Biochemist: The target is thioredoxin peroxidase from a Crocinitomicaceae bacterium: MSSIVGKKAPVFAANAIINGNKLINNFSLEQYLEKKYVVLLFYTKDFSGICPHELLDFQKKIHEFESRNTQLVACSTDSEETHMAWLRTNKEDGGVKGVKFPIISDHSKLITSSFNVLFGEYFTNDDQVLDADGPMIPLRGLFLIDKKGVVQHQIVNFFTLIRNVDHILSTIDSLHYFETNGEFCRVND

The starting design is a 67-residue minibinder: DDEEDEDDRRELKIVRLAYEALINSKDEATLNSAIRTLRFFLEESKNPEIKELIRQALKLVEEIKKQ

Structure prediction before any mutation:
Amino acid sequence: MSSIVGKKAPVFAANAIINGNKLINNFSLEQYLEKKYVVLLFYTKDFSGICPHELLDFQKKIHEFESRNTQLVACSTDSEETHMAWLRTNKEDGGVKGVKFPIISDHSKLITSSFNVLFGEYFTNDDQVLDADGPMIPLRGLFLIDKKGVVQHQIVNFFTLIRNVDHILSTIDSLHYFETNGEFCRVND
Amino acid sequence: DDEEDEDDRRELKIVRLAYEALINSKDEATLNSAIRTLRFFLEESKNPEIKELIRQALKLVEEIKKQ
């Protein structure tokens, strides 16, 4: 598993649902370059058995991300139609109604593969056809991307571990502190 | 070195997926996504053989769009 920390975040275009109800074609993180930090959150599957509480936990803190000039974006390999249904479904029924940050549909798995968080392997079978081994869904990846499009921090959790929203907020604060203060370190006068 | 081999394996997988998206998709959004992904890796890859594979994939896109 290779880290992309310190590298440019992969560039992509995809369908996404924004504001919990609107389909956007050709959604890209490039719109945030020079404007905002981005937290890109990969999750396993719409309507998963773990429940939607992780995305809703991020939504509960959306103003904390906004105050830090940071855009939340989520991504899975589900279709945009499945995302829309999920966003219309109440938490009690396994939905994420109330989430307002964009949710990307990576149906081709290009984005998930580009960020190196796809769980499963593609291979060419004996008939020379592309085939797959494993579930071919995202690991629980999270990427903090700065205003220049550089990945500053990543988390890749297996399916057993969710992510802690407050730790991500603290990481963003550490990045802001470094950007403000890290260039003034002097060695001897 | 091992880090360049890891980058090459990742890049080859992505090129293969983008190629499959190009040949199997009628959807303009998917074609644009594949093009965007391939152009990014054309700029970022350090492996000339992978860059050449990417150029071949992008040429295929031009042929598909003419149809």

Where does it sit?

Structural biologist: Two binder helices cover a site that includes the target's loop from Lys7 to Asn15, its helical residues Leu110, Ile111, Ser113 and Ser114, and its strand residues Tyr122 and Leu130. Every structure and outcome here is a computed prediction, not an assay measurement.

Biochemist: Is there any predicted binding penalty from Ile14Ala?

Structural biologist: Yes, a penalty. Ile14, in the binder's first helix, rests against target Ser113 and Ser114. Alanine probably leaves a gap there, and the variant has no reliable placement.

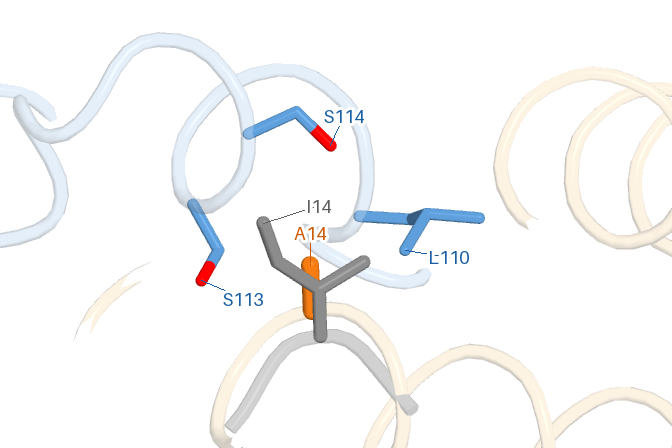
Ile14Ala near target Leu110, Ser113 and Ser114, with the old side chain gray, the new one orange and target residues blue. Here and below, any dashes link polar atoms that lie close in one sampled model; a bond that most other predictions lack is treated as absent in the text.

Biochemist: Is Arg10Lys + Phe41Ala predicted to improve on the running best?

Structural biologist: No, it's a large step backward, with no convincing complex. Binder Arg10 hydrogen-bonds to the backbone of target Ser114 and lies against Asn116, while Phe41, in the second helix, also contacts Ser114. Lysine keeps the charge but changes the bonding geometry, and alanine removes the ring. Either could be responsible.

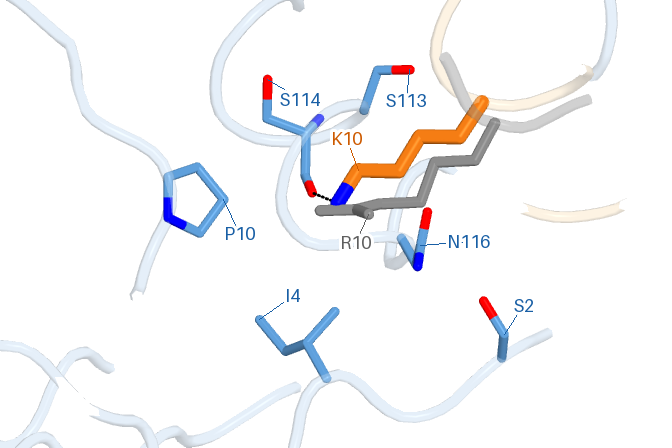
Arg10Lys near target Ser113, Ser114 and Asn116.

Biochemist: How does Phe40Met affect recognition of the target?

Structural biologist: Predicted recognition suffers badly. Binder Phe40 lies across target Lys8, Ala9, Pro10 and Val11. Methionine is also hydrophobic, yet the docking becomes uncertain, suggesting that this loop needs a broad, flat ring.

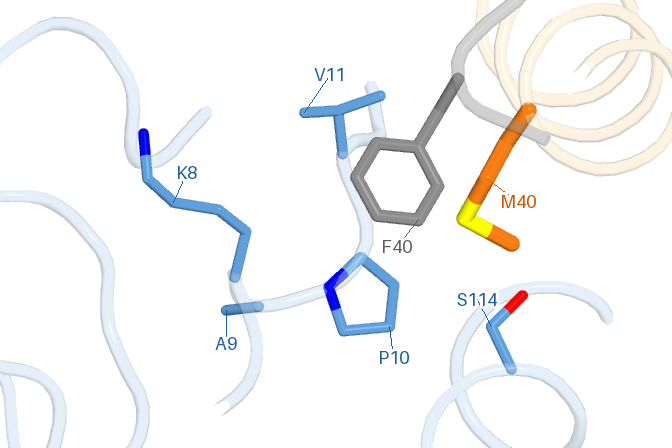
Phe40Met beside target Lys8, Ala9, Pro10 and Val11.

Biochemist: Any penalty from Glu6Leu + Glu20His + Phe40Leu?

Structural biologist: A large predicted one, and the placement is unreliable. Binder Glu6 only grazes target Ser2, and Glu20 leans on target Leu130. Losing the Phe40 ring again is a plausible cause, but this step doesn't isolate it.

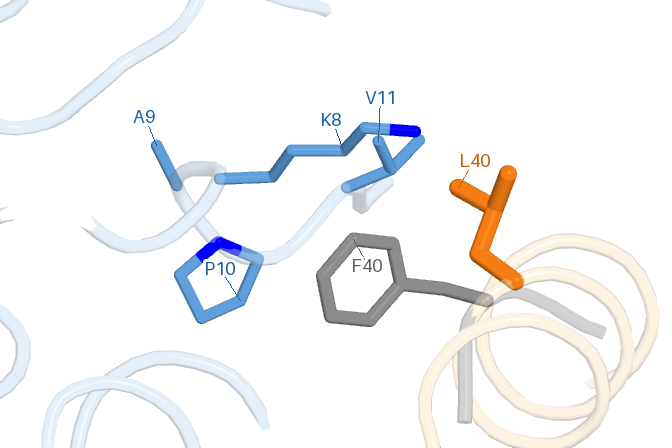
Phe40Leu, overlaid on the earlier design's pose, beside target Lys8 through Val11.

Biochemist: Does Ala21Lys beat the running best?

Structural biologist: No, it's predicted to be far worse, with no dependable binding mode. Ala21, in the binder's first helix, just brushes target Leu110. A long, charged side chain may not fit beside that hydrophobic residue.

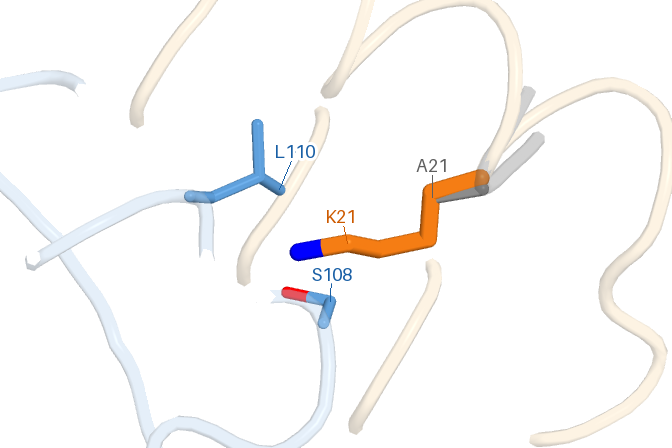
Ala21Lys, overlaid on the earlier design's pose, near target Ser108 and Leu110.

Biochemist: What does Glu44Gln do to recognition?

Structural biologist: Recognition suffers in the prediction. Binder Glu44 lies against target Lys8 and forms a salt bridge with it. Glutamine is similar in size but neutral, and the docking turns uncertain, so the charge probably matters.

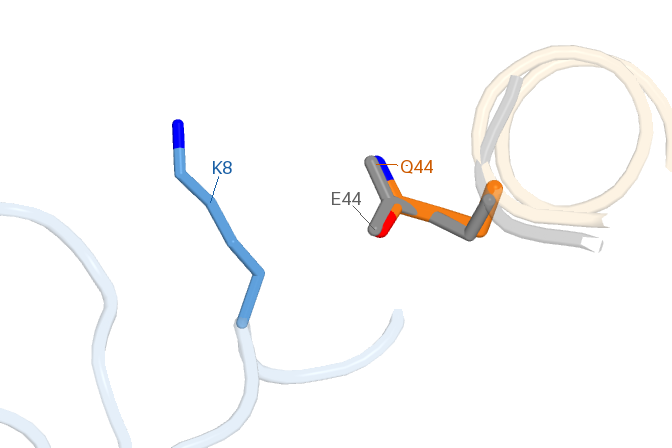
Glu44Gln beside target Lys8.

Biochemist: Does Ser33Asn + Thr37Val cost any binding?

Structural biologist: No, it's a predicted bonus, and this becomes the running best. In the second helix, Asn33 keeps serine's hydrogen bond to the backbone of target Ala13 and adds packing against that residue. Val37 swaps a hydroxyl for a methyl, still skimming target Val11, Leu110 and Ser114, and now Phe12 too. Binder Ala18 also gains contact with Leu110. The fit seems snugger, though neither edit can take sole credit.

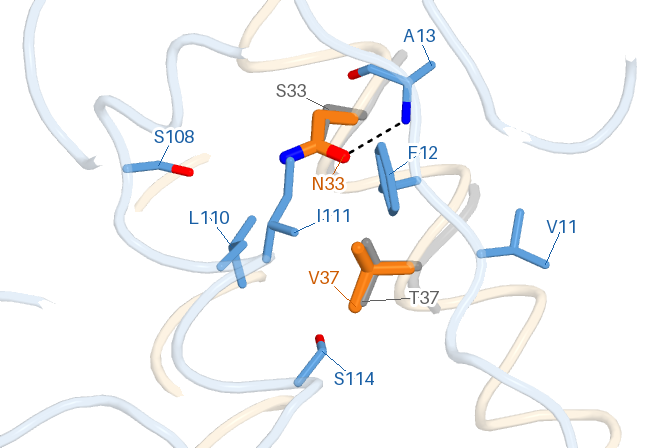
Ser33Asn + Thr37Val near target Val11, Phe12, Ala13, Leu110 and Ser114.

Biochemist: Is Glu6Arg + Ile14Gln an improvement on that?

Structural biologist: No, a large predicted setback, without a trustworthy pose. In the running best, binder Glu6 hydrogen-bonds to the backbone of target Ser2. Arginine reverses its charge, while glutamine makes the Ile14 contact with target Ser113 and Ser114 polar. The earlier alanine result makes position 14 a suspect, without proving it.

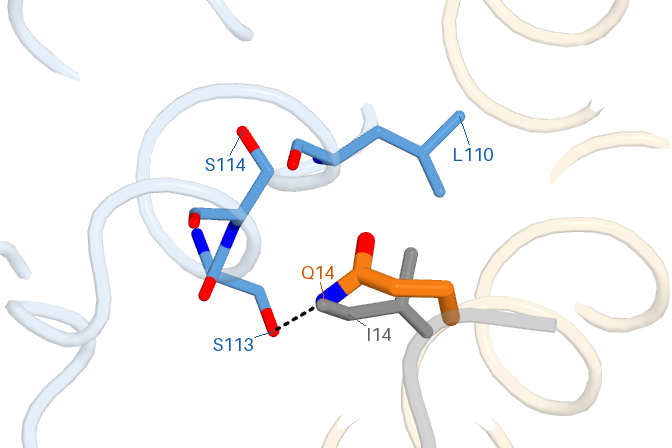
Ile14Gln near target Leu110, Ser113 and Ser114.

Biochemist: How is recognition with Glu6Tyr + Arg10His?

Structural biologist: It looks essentially the same in the prediction, so the running best stays. Binder Tyr6 keeps the bond to target Ser2, touches Met1 and hydrogen-bonds to Asn116. His10 preserves the bond to the target's Ser114 backbone and no longer holds a full positive charge near target Lys7. The new contacts bring no net gain.

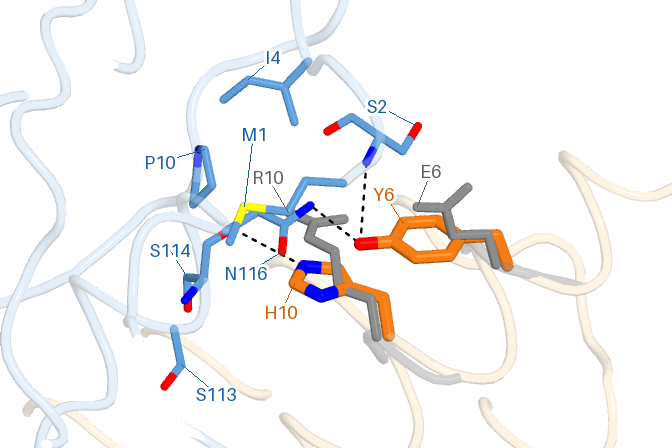
Glu6Tyr + Arg10His near target Met1, Ser2, Ser114 and Asn116.

Biochemist: Any binding penalty from Val37Tyr?

Structural biologist: Yes, a predicted penalty. Binder Tyr37 presses against target Phe12, Leu110 and Ser114, hydrogen-bonding to the last. Elsewhere, some new hydrogen bonds form, but binder Asp7 loses its salt bridge to target Lys7, and binder Arg16 and Asn32 lose bonds to target Thr124 and Asn26. The bulky ring seems to shift the whole interface.

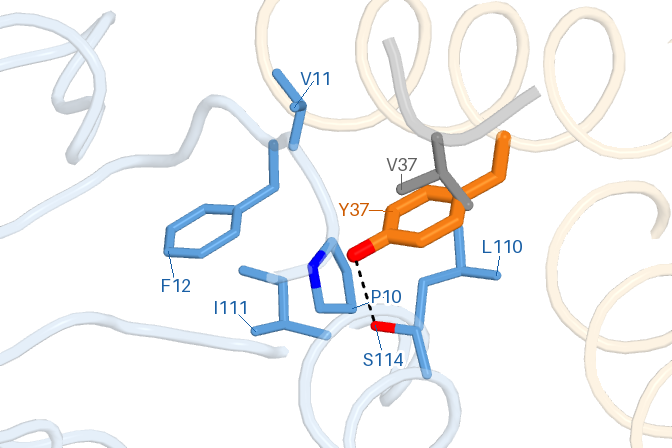
Val37Tyr among target Phe12, Leu110 and Ser114.

Biochemist: Would Phe41Ser improve on the running best?

Structural biologist: No, it's computed to be far worse. Binder Phe41 makes only light contact with target Ser114 here, and serine makes no lasting contact. Binder Glu3 gains a salt bridge to target Lys7, but binder Arg10, Ile14 and Arg16 lose their holds on target Ser114, Ser113 and Thr124. The ring may brace the first helix.

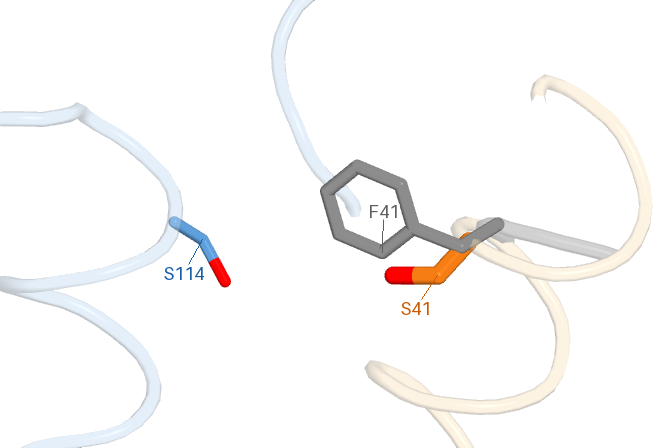
Phe41Ser near target Ser114.

Biochemist: What happens to recognition with Asp7Thr + Ala18Val + Asn33Asp?

Structural biologist: Predicted recognition falls sharply, and the pose is in doubt. Threonine cannot keep the salt bridge to target Lys7, valine adds bulk against target Leu110, and aspartate brings a negative charge to the Ala13 backbone contact. Any of these could hurt.

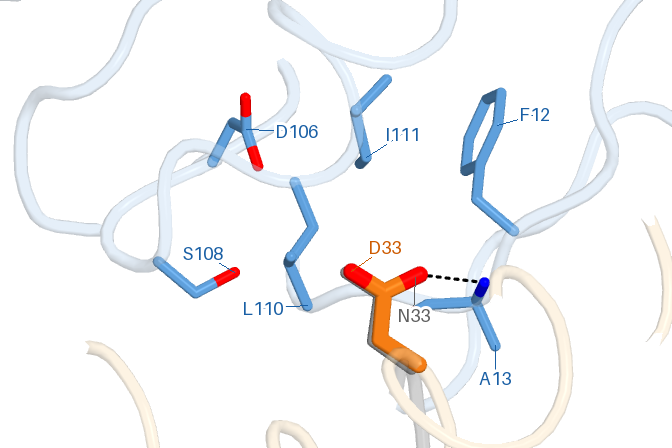
Asn33Asp near target Phe12, Ala13, Asp106 and Ile111.

Biochemist: Is there a cost to Arg10Leu + Ala21Lys + Phe41Leu?

Structural biologist: Yes, a heavy predicted cost, with no settled complex. Leucine's side chain cannot replace binder Arg10's hydrogen bond to target Ser114, and position 41 loses its ring. Ala21Lys was already damaging alone, so we learn little about either leucine.

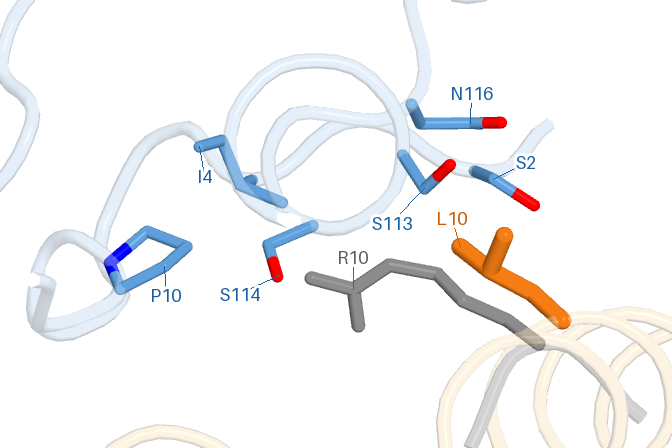
Arg10Leu near target Ser113, Ser114 and Asn116.

Biochemist: Does Leu17Lys outdo the running best?

Structural biologist: No, it's a large step backward in the prediction. Leu17, in the binder's first helix, nestles against target Leu110 and Tyr122. Burying a charge there is probably costly, and no reliable pose emerges.

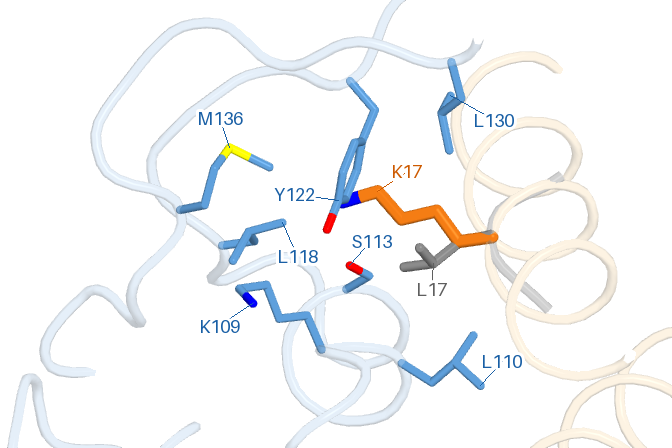
Leu17Lys, overlaid on the earlier design's pose, near target Lys109, Leu110 and Tyr122.

Biochemist: How does Glu3Gln + Asn33Phe + Arg36Phe affect recognition?

Structural biologist: It's predicted to suffer greatly, and the placement becomes doubtful. Binder Glu3 hardly reaches target Lys7, but Asn33 bonds to the target's Ala13 backbone, and Arg36 lies along target Val11 to Ala13 and pairs with Glu30. Two rings would remove those polar links and might crowd the loop, though the effects can't be separated.

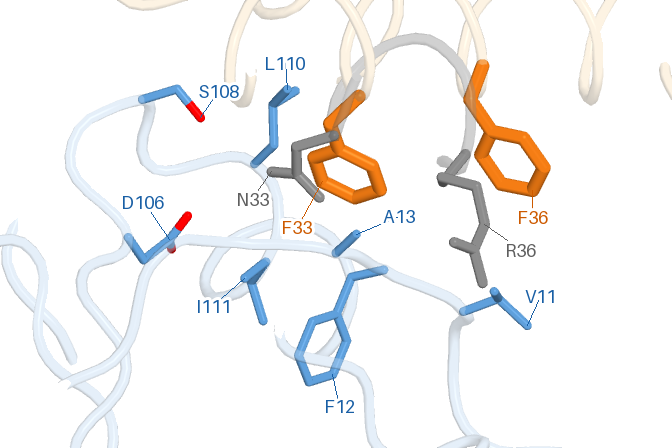
Asn33Phe + Arg36Phe near target Val11, Phe12 and Ala13.

Biochemist: Any penalty from Arg36Ala?

Structural biologist: None; it's a predicted bonus, and the new running best. Binder Ala36 touches only target Phe12, giving up Val11, Ala13 and the Glu30 salt bridge. The contacts don't explain the gain. Perhaps alanine's preference for helices, or its small size, outweighs the losses.

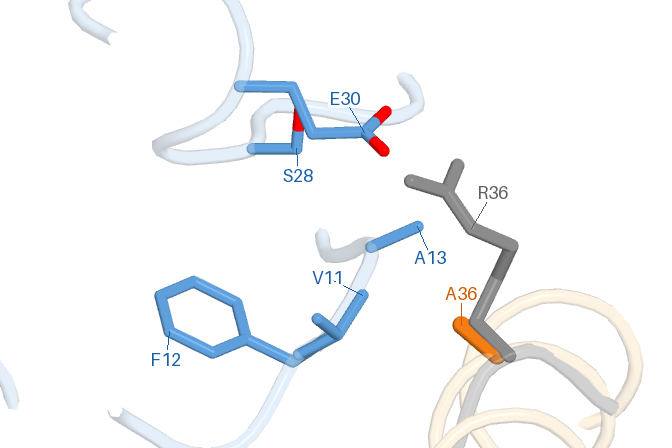
Arg36Ala near target Val11, Phe12, Ala13 and Glu30.

Biochemist: Is Leu17Met an improvement on the running best?

Structural biologist: Yes, a predicted improvement, and it's carried forward. Binder Met17 keeps target Tyr122 and trades Leu110 for Lys109, Ser113 and Leu118. Binder Asn33 gains contact with target Ile111, while binder Arg16 lets go of Thr124 and Leu130, and binder Ala18 of Leu110. Methionine is flexible like lysine but uncharged, so it may fill this hydrophobic space without the cost of burying a charge.

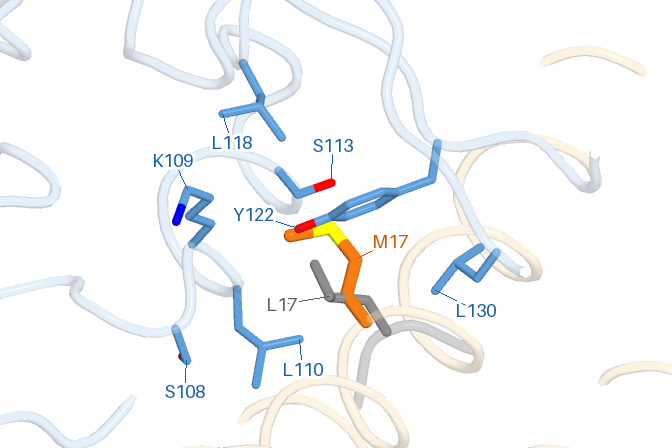
Leu17Met among target Lys109, Leu110, Ser113, Leu118 and Tyr122.

Biochemist: What does Glu6Ala + Asp27Ser + Ile35Gln do for recognition?

Structural biologist: Predicted recognition improves, so all three are kept. Binder Ala6 has less contact with target Ser2 than glutamate had. Position 27, in the binder's loop, and position 35, in its second helix, have no consistent target contact before or after. The interface doesn't account for this gain.

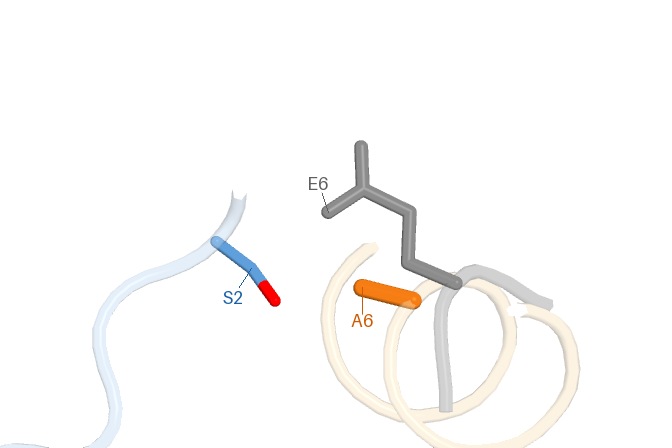
Glu6Ala beside target Ser2.

Biochemist: Which design is best overall?

Structural biologist: That one, which carries Glu6Ala + Leu17Met + Asp27Ser + Ser33Asn + Ile35Gln + Arg36Ala + Thr37Val. It is predicted to bind far better than the start, with a confidently modelled interface: DDEEDADDRRELKIVRMAYEALINSKSEATLNNAQAVLRFFLEESKNPEIKELIRQALKLVEEIKKQ

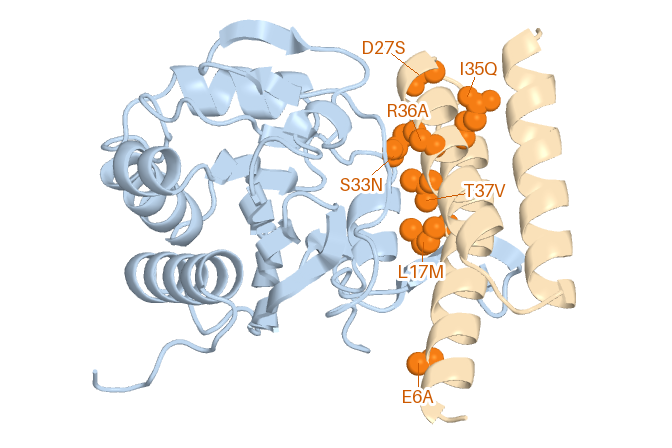
The final complex, with the target pale blue, the binder pale orange and side chains that differ from the start as orange spheres.

Biochemist: So what does this target want from a binder?

Structural biologist: The predictions favor a close-fitting hydrophobic center. That means binder Phe40 across the target's Lys8 to Val11 loop, Ile14 and Phe41 at target Ser114, and methionine at binder position 17 against target Leu118 and Tyr122. Small side chains suit binder positions 21, 36 and 37: alanine near target Ser108, then alanine and valine against target Phe12.

Around that center, they favor binder Glu44 paired with target Lys8, and backbone hydrogen bonds from binder Asn33 to target Ala13 and from binder Arg10, or possibly histidine, to target Ser114. Binder Asp7 also pairs with target Lys7, although none of these last three residues was changed alone.

They disfavor shrinking binder Ile14, replacing the rings at 40 and 41, neutralizing Glu44, or putting lysine at 17 or 21. Added contacts are no guarantee either: tyrosine at binder position 37 touches the target more and is predicted to bind worse, while alanine at 36 touches it less and is predicted to bind better.